Nanobody variants against the toxin RelE

The target is the toxin RelE from Prolixibacteraceae.

Target sequence: MNDVFLLDSFKHDAKRLIKKYRSLKHELEAFISETESKGAQGVALGGGLFKARLAVRSKGKGKSGGMRIVSYQEIILASENNVIYLVAIYDKSEVSSIDSKHINQILKNFGAR

Starting nanobody, numbered sequentially along the chain: EVQLVESGGGVVQPGGSLRLSCAASGFTVRLAPMYWYRQAAGIERELIASIFPAGRTAYVDSVKGRFTISRDNSENTMYLQMNSLRAEDTGLYYCTAYLGYRARGAFDYDNYYWGQGTLVTVSS

Here is the predicted structure of the unmutated complex.
């Protein structure tokens, strides 16, 4: 199984959004489990980054109107398992997209860049 | 239980070398991002080097080319080789591990674990 880490930036935003949307904690736990089994989810953005959609039942919309999760995948050569870092989560109704400079600063502060 | 124990600090002349060790228990050093921080008197702790599970390393500019972070998985130990030491390298050096793996229930636990530090003094 892959190893999944939650960066402090991700945890901070996730805690806020969980207070706003009561179902989100369960949807995040399921997302993390799927990431452990399948690796980084969603569309590749380059540089090991991926953007996934997450449907949140307490928002009432499908995945296109829900949350986005940005992850960073580190490939371990000669291993079946990779390491995935959950970098950011954002609500599409609050933010249309997340700034790549912000993502890169998060990775730099983590020591990954 | 997670423990990190630094050793290898001491007094050295400018231009000298030291090798710091960080013996880890309660987790496997290969599987976690690990770091060296340093703290000079009256200053906040500074991240100076990192090593990641895939072997990627990063350094702050002030130590690049002089310091080398590495790990020995068989000894479950991380190292910092410090060469060409300068007076401004004097400080307390901390080993740190990021242990956010198995993120279920993750929102309520500490991600970072710290050793107690080892003192490096560079003076003539």
């Amino acid at each position: 199984m892959n190893d999944v880490f939650l960066l402090d930036s991700f945890k901070h935003d996730a805690k806020r959004l969980i207070k706003k949307y009561r179902s989100l904690k369960h949807e995040l736990e399921a997302f993390i489990s799927e990431t452990e089994s399948k690796g980084a989810q969603g569309v590749a953005l380059g540089g090991g980054l991926f953007k996934a959609r997450l449907a949140v039942r307490s928002k009432g919309k499908g995945k296109s109107g829900g949350m986005r999760i940005v992850s960073y995948q580190e490939i371990i050569l000669a291993s079946e398992n990779n390491v995935i870092y959950l970098v950011a989560i954002y609500d599409k109704s609050e933010v249309s997209s997340i700034d790549s400079k912000h993502i890169n600063q998060i990775l730099k502060n983590f020591g990954a860049r | 239980e997670v423990q990190l124990v630094e050793s290898g600090g001491g007094v050295v002349q400018p231009g000298g070398s030291l090798r710091l060790s960080c013996a880890a228990s309660g987790f496997t050093v290969r599987l976690a991002p690990m770091y060296w921080y340093r703290q000079a008197a009256g200053i906040e702790r500074e991240l100076i080097a990192s090593i990641f599970p895939a072997g990627r390393t990063a350094y702050v500019d002030s130590v690049k080319g002089r310091f080398t972070i590495s790990r020995d998985n068989s000894e479950n130990t991380m190292y910092l080789q410090m060469n060409s030491l300068r007076a401004e390298d004097t400080g307390l050096y901390y080993c740190t591990a990021y242990l956010g793996y198995r993120a279920r229930g993750a929102f309520d636990y500490d991600n970072y674990y710290w050793g107690q530090g080892t003192l490096v003094t560079v003076s003539s």

Every statement about binding here is inferred from predicted structures, and nothing has been measured.

Round 1 applies P33I/A103G, which ranks higher than the start and becomes the parent. In CDR1, I33 keeps proline's contact with target F110 and exchanges target Y85 for F5, plausibly a good setting for a branched aliphatic side chain. In CDR3, G103 gives up alanine's packing against target L6 and I32. Neither substitution can be credited alone.

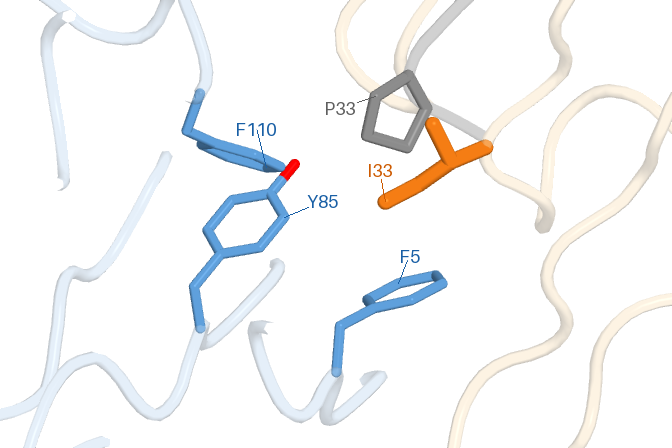
P33I beside target F5, Y85 and F110, with the old side chain gray, the new one orange and target residues blue. Each close-up shows one of several predicted models, with close polar atoms joined by dashes; the discussion ignores those that don't recur across predictions.

In round 2, Y101H ranks far higher and is carried forward. This CDR3 residue keeps its backbone hydrogen bond to V4 in a target strand, while its packing shifts from target I32 to L6. A side chain smaller than tyrosine may fit more easily here, though the contacts do not explain so large a gain.

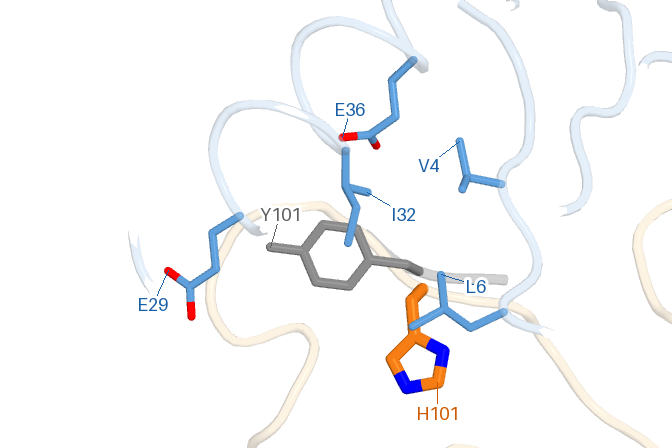
Y101H with target V4, L6 and I32.

Round 3 brings L31R/Y98F, and the pair ranks higher, giving a new parent. Where leucine only grazes target D3, R31 forms a salt bridge with it. F98 stays against target F5 but loses tyrosine's hydrogen bond to the target L6 backbone. The new charge pair is a plausible source of the gain, but it is not tested alone.

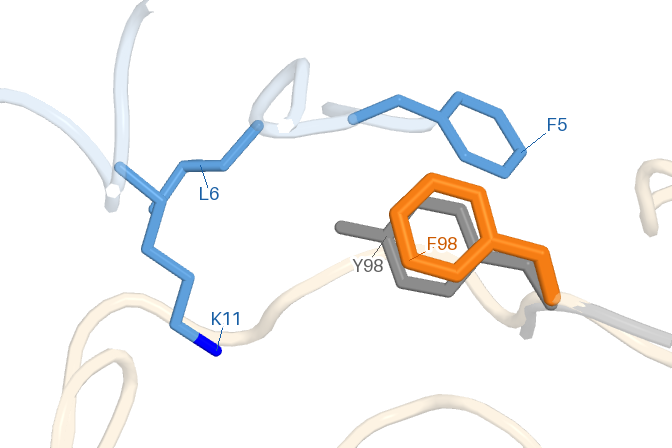
Y98F with target F5, L6 and K11.

L99W/G100W, in round 4, ranks lower than the parent. W99 stays as marginal to target F5 as leucine, while W100 gains packing against target D3 and F5. Added contact does not account for the drop; two adjacent bulky rings may strain CDR3.

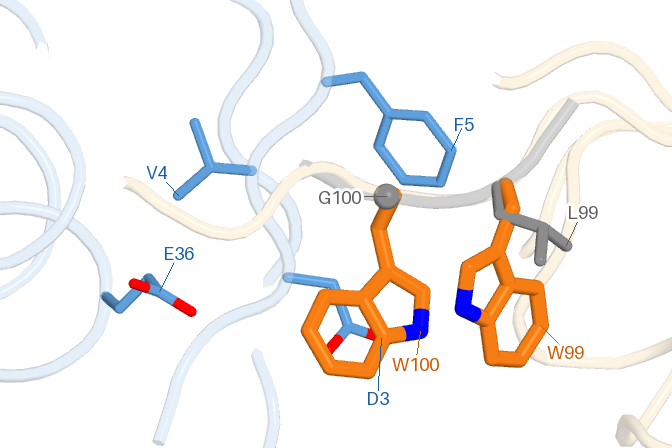
L99W/G100W near target D3, V4 and F5.

With Y35R/G103L, round 5 also ranks lower. R35 gains a hydrogen bond to the target F110 backbone, but L103 loses glycine's backbone bond to target E36 and finds no lasting partner. Binder G105 also loses its bond to target E29, suggesting that CDR3 sits less well along this helix.

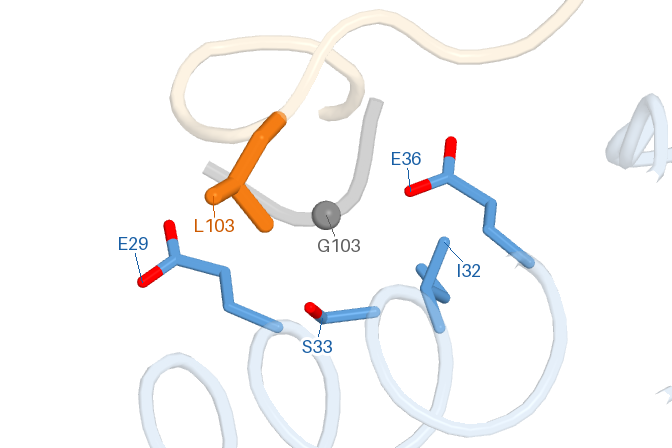
G103L near target E29, I32, S33 and E36.

Round 6 makes the single substitution A58N, which ranks higher and becomes the parent. Alanine at this CDR2 position has no stable contact, whereas asparagine lies against target G111 and hydrogen-bonds to its backbone. Nearby, binder R56 gains contacts with target R113. A short amide seems well suited to the exposed backbone of this target loop.

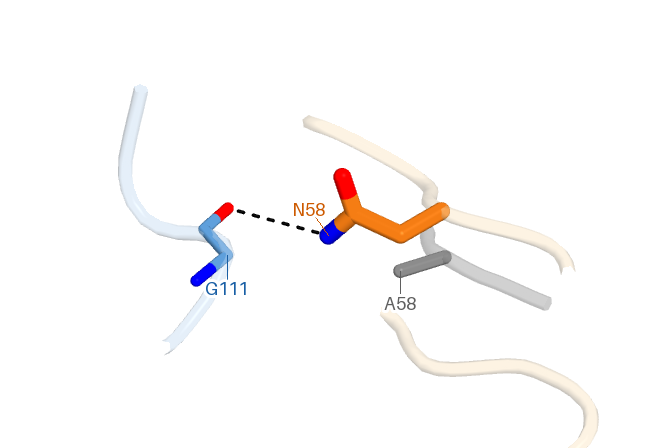
A58N beside target G111.

In round 7, R31L/H101F ranks far lower. L31 gives up the salt bridge to target D3, and F101 retains the backbone bond to target V4 but loses the packing that histidine makes with target I32 in this parent. The missing charge and the return of a tyrosine-like ring may both contribute.

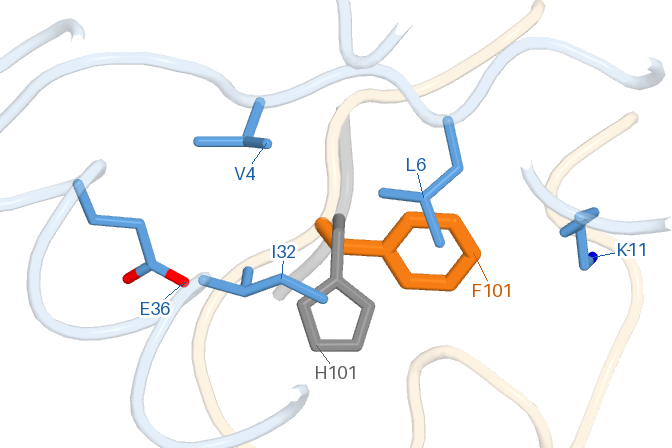
H101F with target V4, L6 and I32.

Round 8 tries F52W/H101V and ranks lower. In CDR2, W52 meets the same target residues as phenylalanine: Y85, F110, G111 and A112. However, binder R56 lets go of target R113, and binder N58 stops packing against target G111, so the larger ring may crowd its neighbors. V101 keeps its backbone bond but shifts its packing from target I32 to V4 and L6, which could also matter.

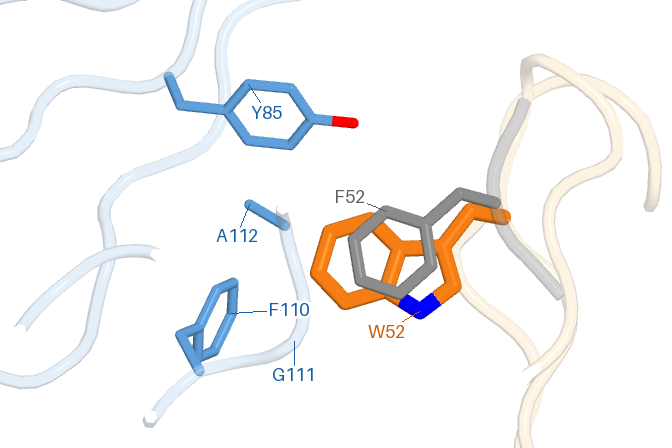
F52W among target Y85, F110, G111 and A112.

For F52E/A54N in round 9, the ranking is again lower. E52 loses the aromatic packing with target Y85 and F110 and puts a negative charge near target E74. N54 hydrogen-bonds to that glutamate and binder R56 forms a salt bridge with it, but these additions apparently cannot offset the lost ring and the repulsion.

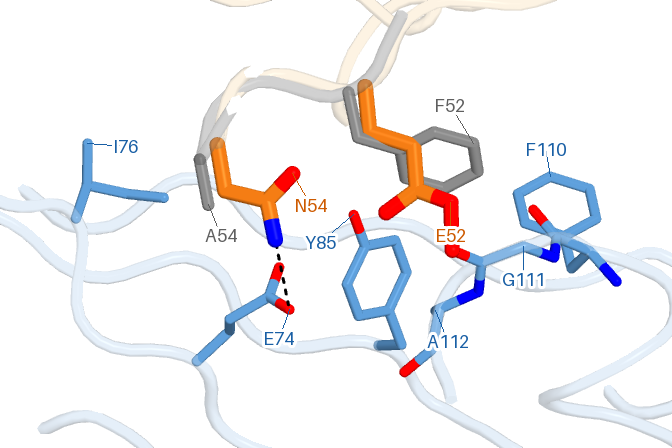
F52E/A54N with target E74, Y85, F110, G111 and A112.

Round 10, R31S/G105R, ranks lower than the parent. Serine cannot keep the salt bridge to target D3. In CDR3, R105 loses glycine's backbone bond to target E29 and brings a positive charge close to target K25. Both substitutions look electrostatically unfavorable, and their effects cannot be separated.

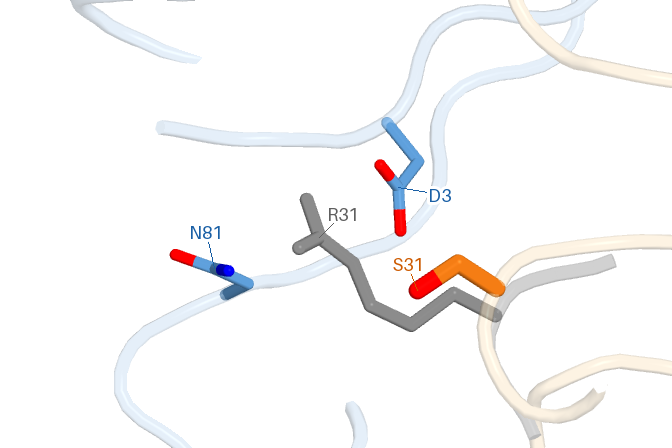
R31S near target D3 and N81.

In round 11, R104S/F107L ranks about level with the parent, which stays in place. Binder position 104 is peripheral with either side chain. Binder F107 nestles among target L6, F10, K11, A14, I18 and L28, whereas leucine retains only L28. The contacts do not explain why so much packing can go without a clear cost.

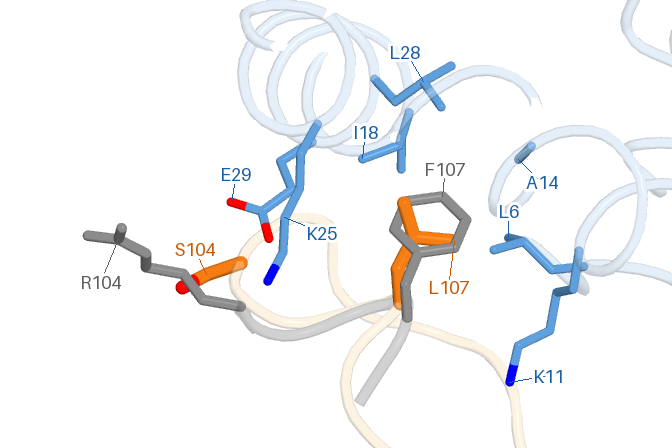
R104S/F107L with target L6, K11, A14, I18, L28 and E29.

G100Y/R102Q leaves the ranking essentially unchanged in round 12 and is not kept. Y100 adds packing against target D3 and F5, while Q102 drops a faint contact with target E36. As in round 4, extra aromatic contact from position 100 brings no evident benefit.

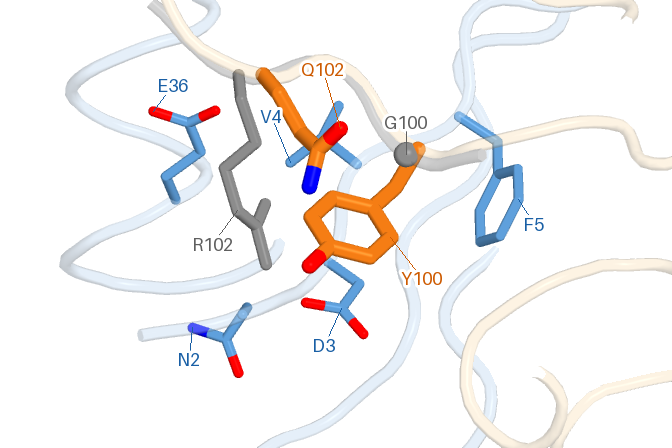
G100Y/R102Q near target D3, F5 and E36.

Round 13 introduces R30H/L99N, roughly a tie, so the parent stands. H30 loses arginine's glancing contact with target I76 and L77, and N99 skims target F5 just as leucine does. Both positions appear to lie at the rim of the interface, where side-chain chemistry matters less.

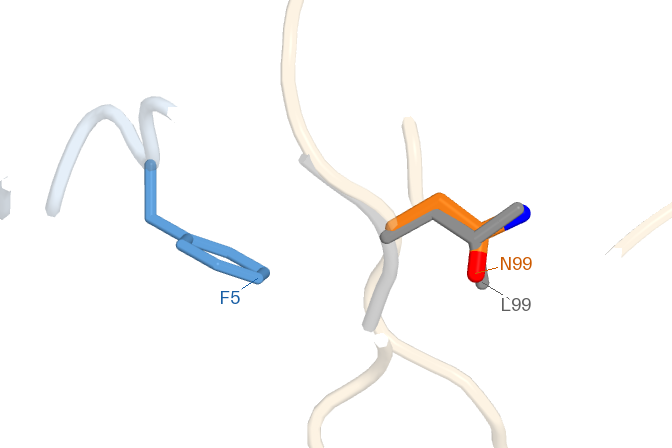
L99N beside target F5.

With R56K/D110Y, round 14 ranks about the same and is set aside. K56 reproduces arginine's hydrogen bonds to the target G111 and R113 backbone and its packing with target A112 and R113, as might be expected of another long, basic side chain. Y110 loses only a marginal contact with target K11.

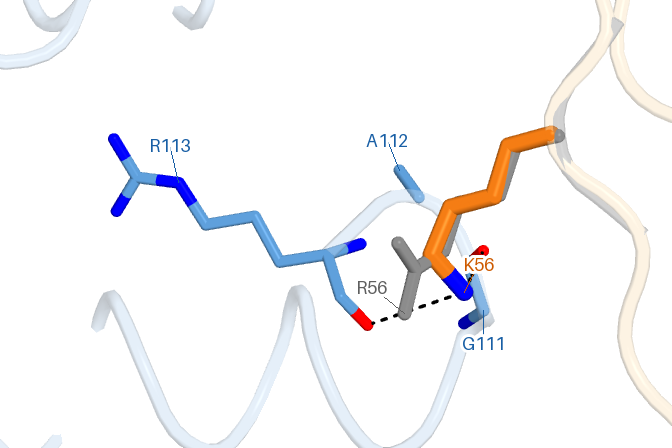
R56K with target G111, A112 and R113.

In round 15, H101M ranks alongside the parent without replacing it. Methionine preserves the backbone bond to target V4 and rests against target L6 instead of I32. Histidine's ring therefore seems dispensable, provided the replacement fits beside the paired backbones.

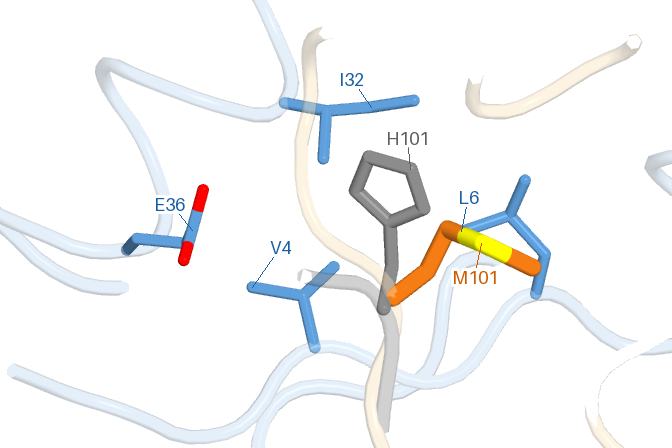
H101M with target V4, L6 and I32.

Round 16 tests A32D alone, and it ranks far lower. Alanine at this CDR1 position makes no persistent contact, and aspartate only brushes target F5. Further off, binder R56 leaves target R113 for E74, and binder N58 loses its packing with target G111. A charge beside a hydrophobic patch may be costly, or it may distort CDR1 and shift the binder.

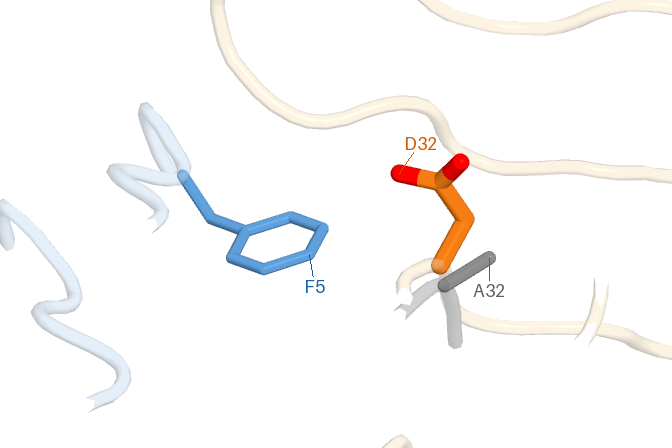
A32D near target F5.

R56N/D108E, in round 17, ranks about even and is not adopted. N56 keeps the hydrogen bond to the target G111 backbone but no longer reaches target A112 or R113, which suggests those contacts are optional. E108 maintains the salt bridge with target K25, although it approaches the like-charged target E29.

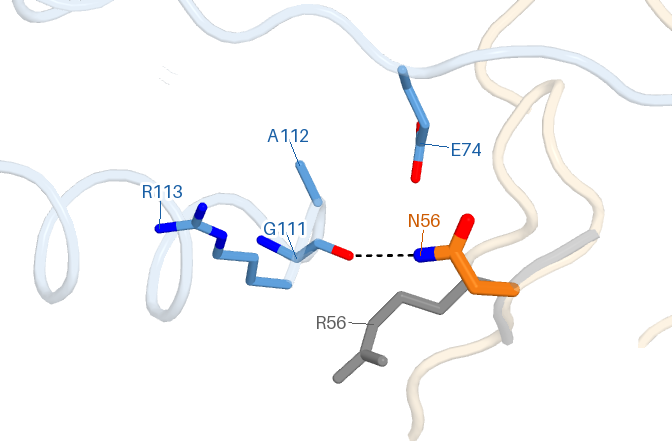
R56N with target G111, A112 and R113.

Round 18 combines P53V/R104S with no real change in rank, and the parent is retained. V53 keeps proline's contact with target V83 and adds target F5, while S104 only skirts target E29 and S33. Either small nonpolar residue seems adequate at position 53.

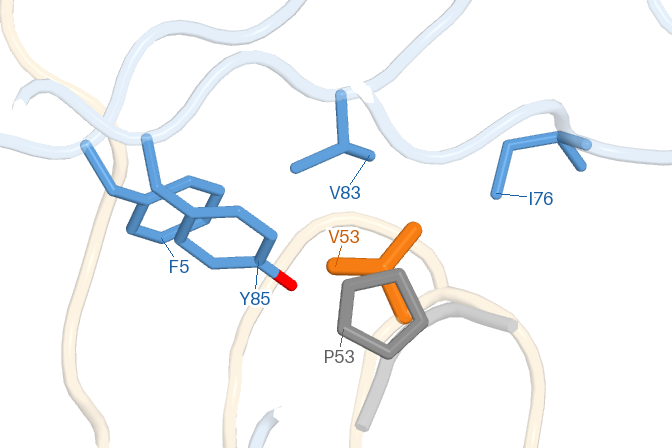
P53V near target F5 and V83.

In round 19, R31L/I33M ranks far lower. L31 again forfeits the salt bridge to target D3. M33 keeps target F5 and F110 and adds Y85, while binder R56 moves from target R113 to E74. The lost bridge is a likely factor, but the drop exceeds the gain in round 3, so methionine may share the cost.

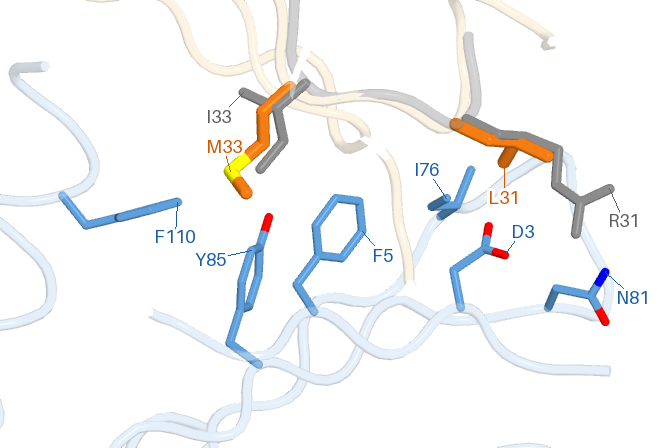
R31L/I33M with target D3, F5, Y85 and F110.

The best design overall is the parent from round 6, carrying L31R/P33I/A58N/Y98F/Y101H/A103G. It ranks far higher than the start, and its interface is predicted with confidence.

Final sequence: EVQLVESGGGVVQPGGSLRLSCAASGFTVRRAIMYWYRQAAGIERELIASIFPAGRTNYVDSVKGRFTISRDNSENTMYLQMNSLRAEDTGLYYCTAFLGHRGRGAFDYDNYYWGQGTLVTVSS

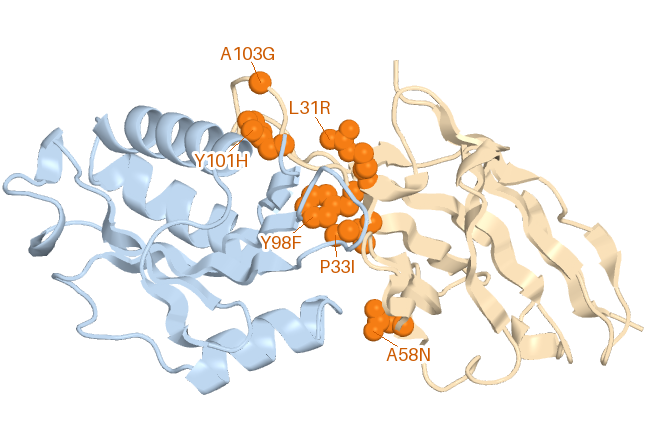
The final complex, with the target pale blue, the binder pale orange and side chains that differ from the start shown as orange spheres.

The predictions favor a binder that covers target F5, Y85 and F110 with hydrophobic side chains, here I33, F52 and F98, and places polar anchors around them. The best-isolated preferences are asparagine at binder position 58, bonding to the target G111 backbone, and histidine or methionine over tyrosine at 101, where the backbone pairs with target V4. Arginine at 31, facing target D3, also looks valuable: every variant that removes it ranks lower, though always with a second substitution. Along the target helices, the favored design keeps G103 and G105 for backbone contacts, a hydrophobic residue at 107 and an acid at 108 opposite target K25.

Binder positions 30, 53, 56, 102, 104 and 110 tolerate the substitutions tried. The predictions most clearly disfavor aspartate at 32. On evidence from paired substitutions only, they also argue against glutamate or tryptophan at 52, arginine at 105, arginine at 35 with leucine at 103, and adjacent tryptophans at 99 and 100.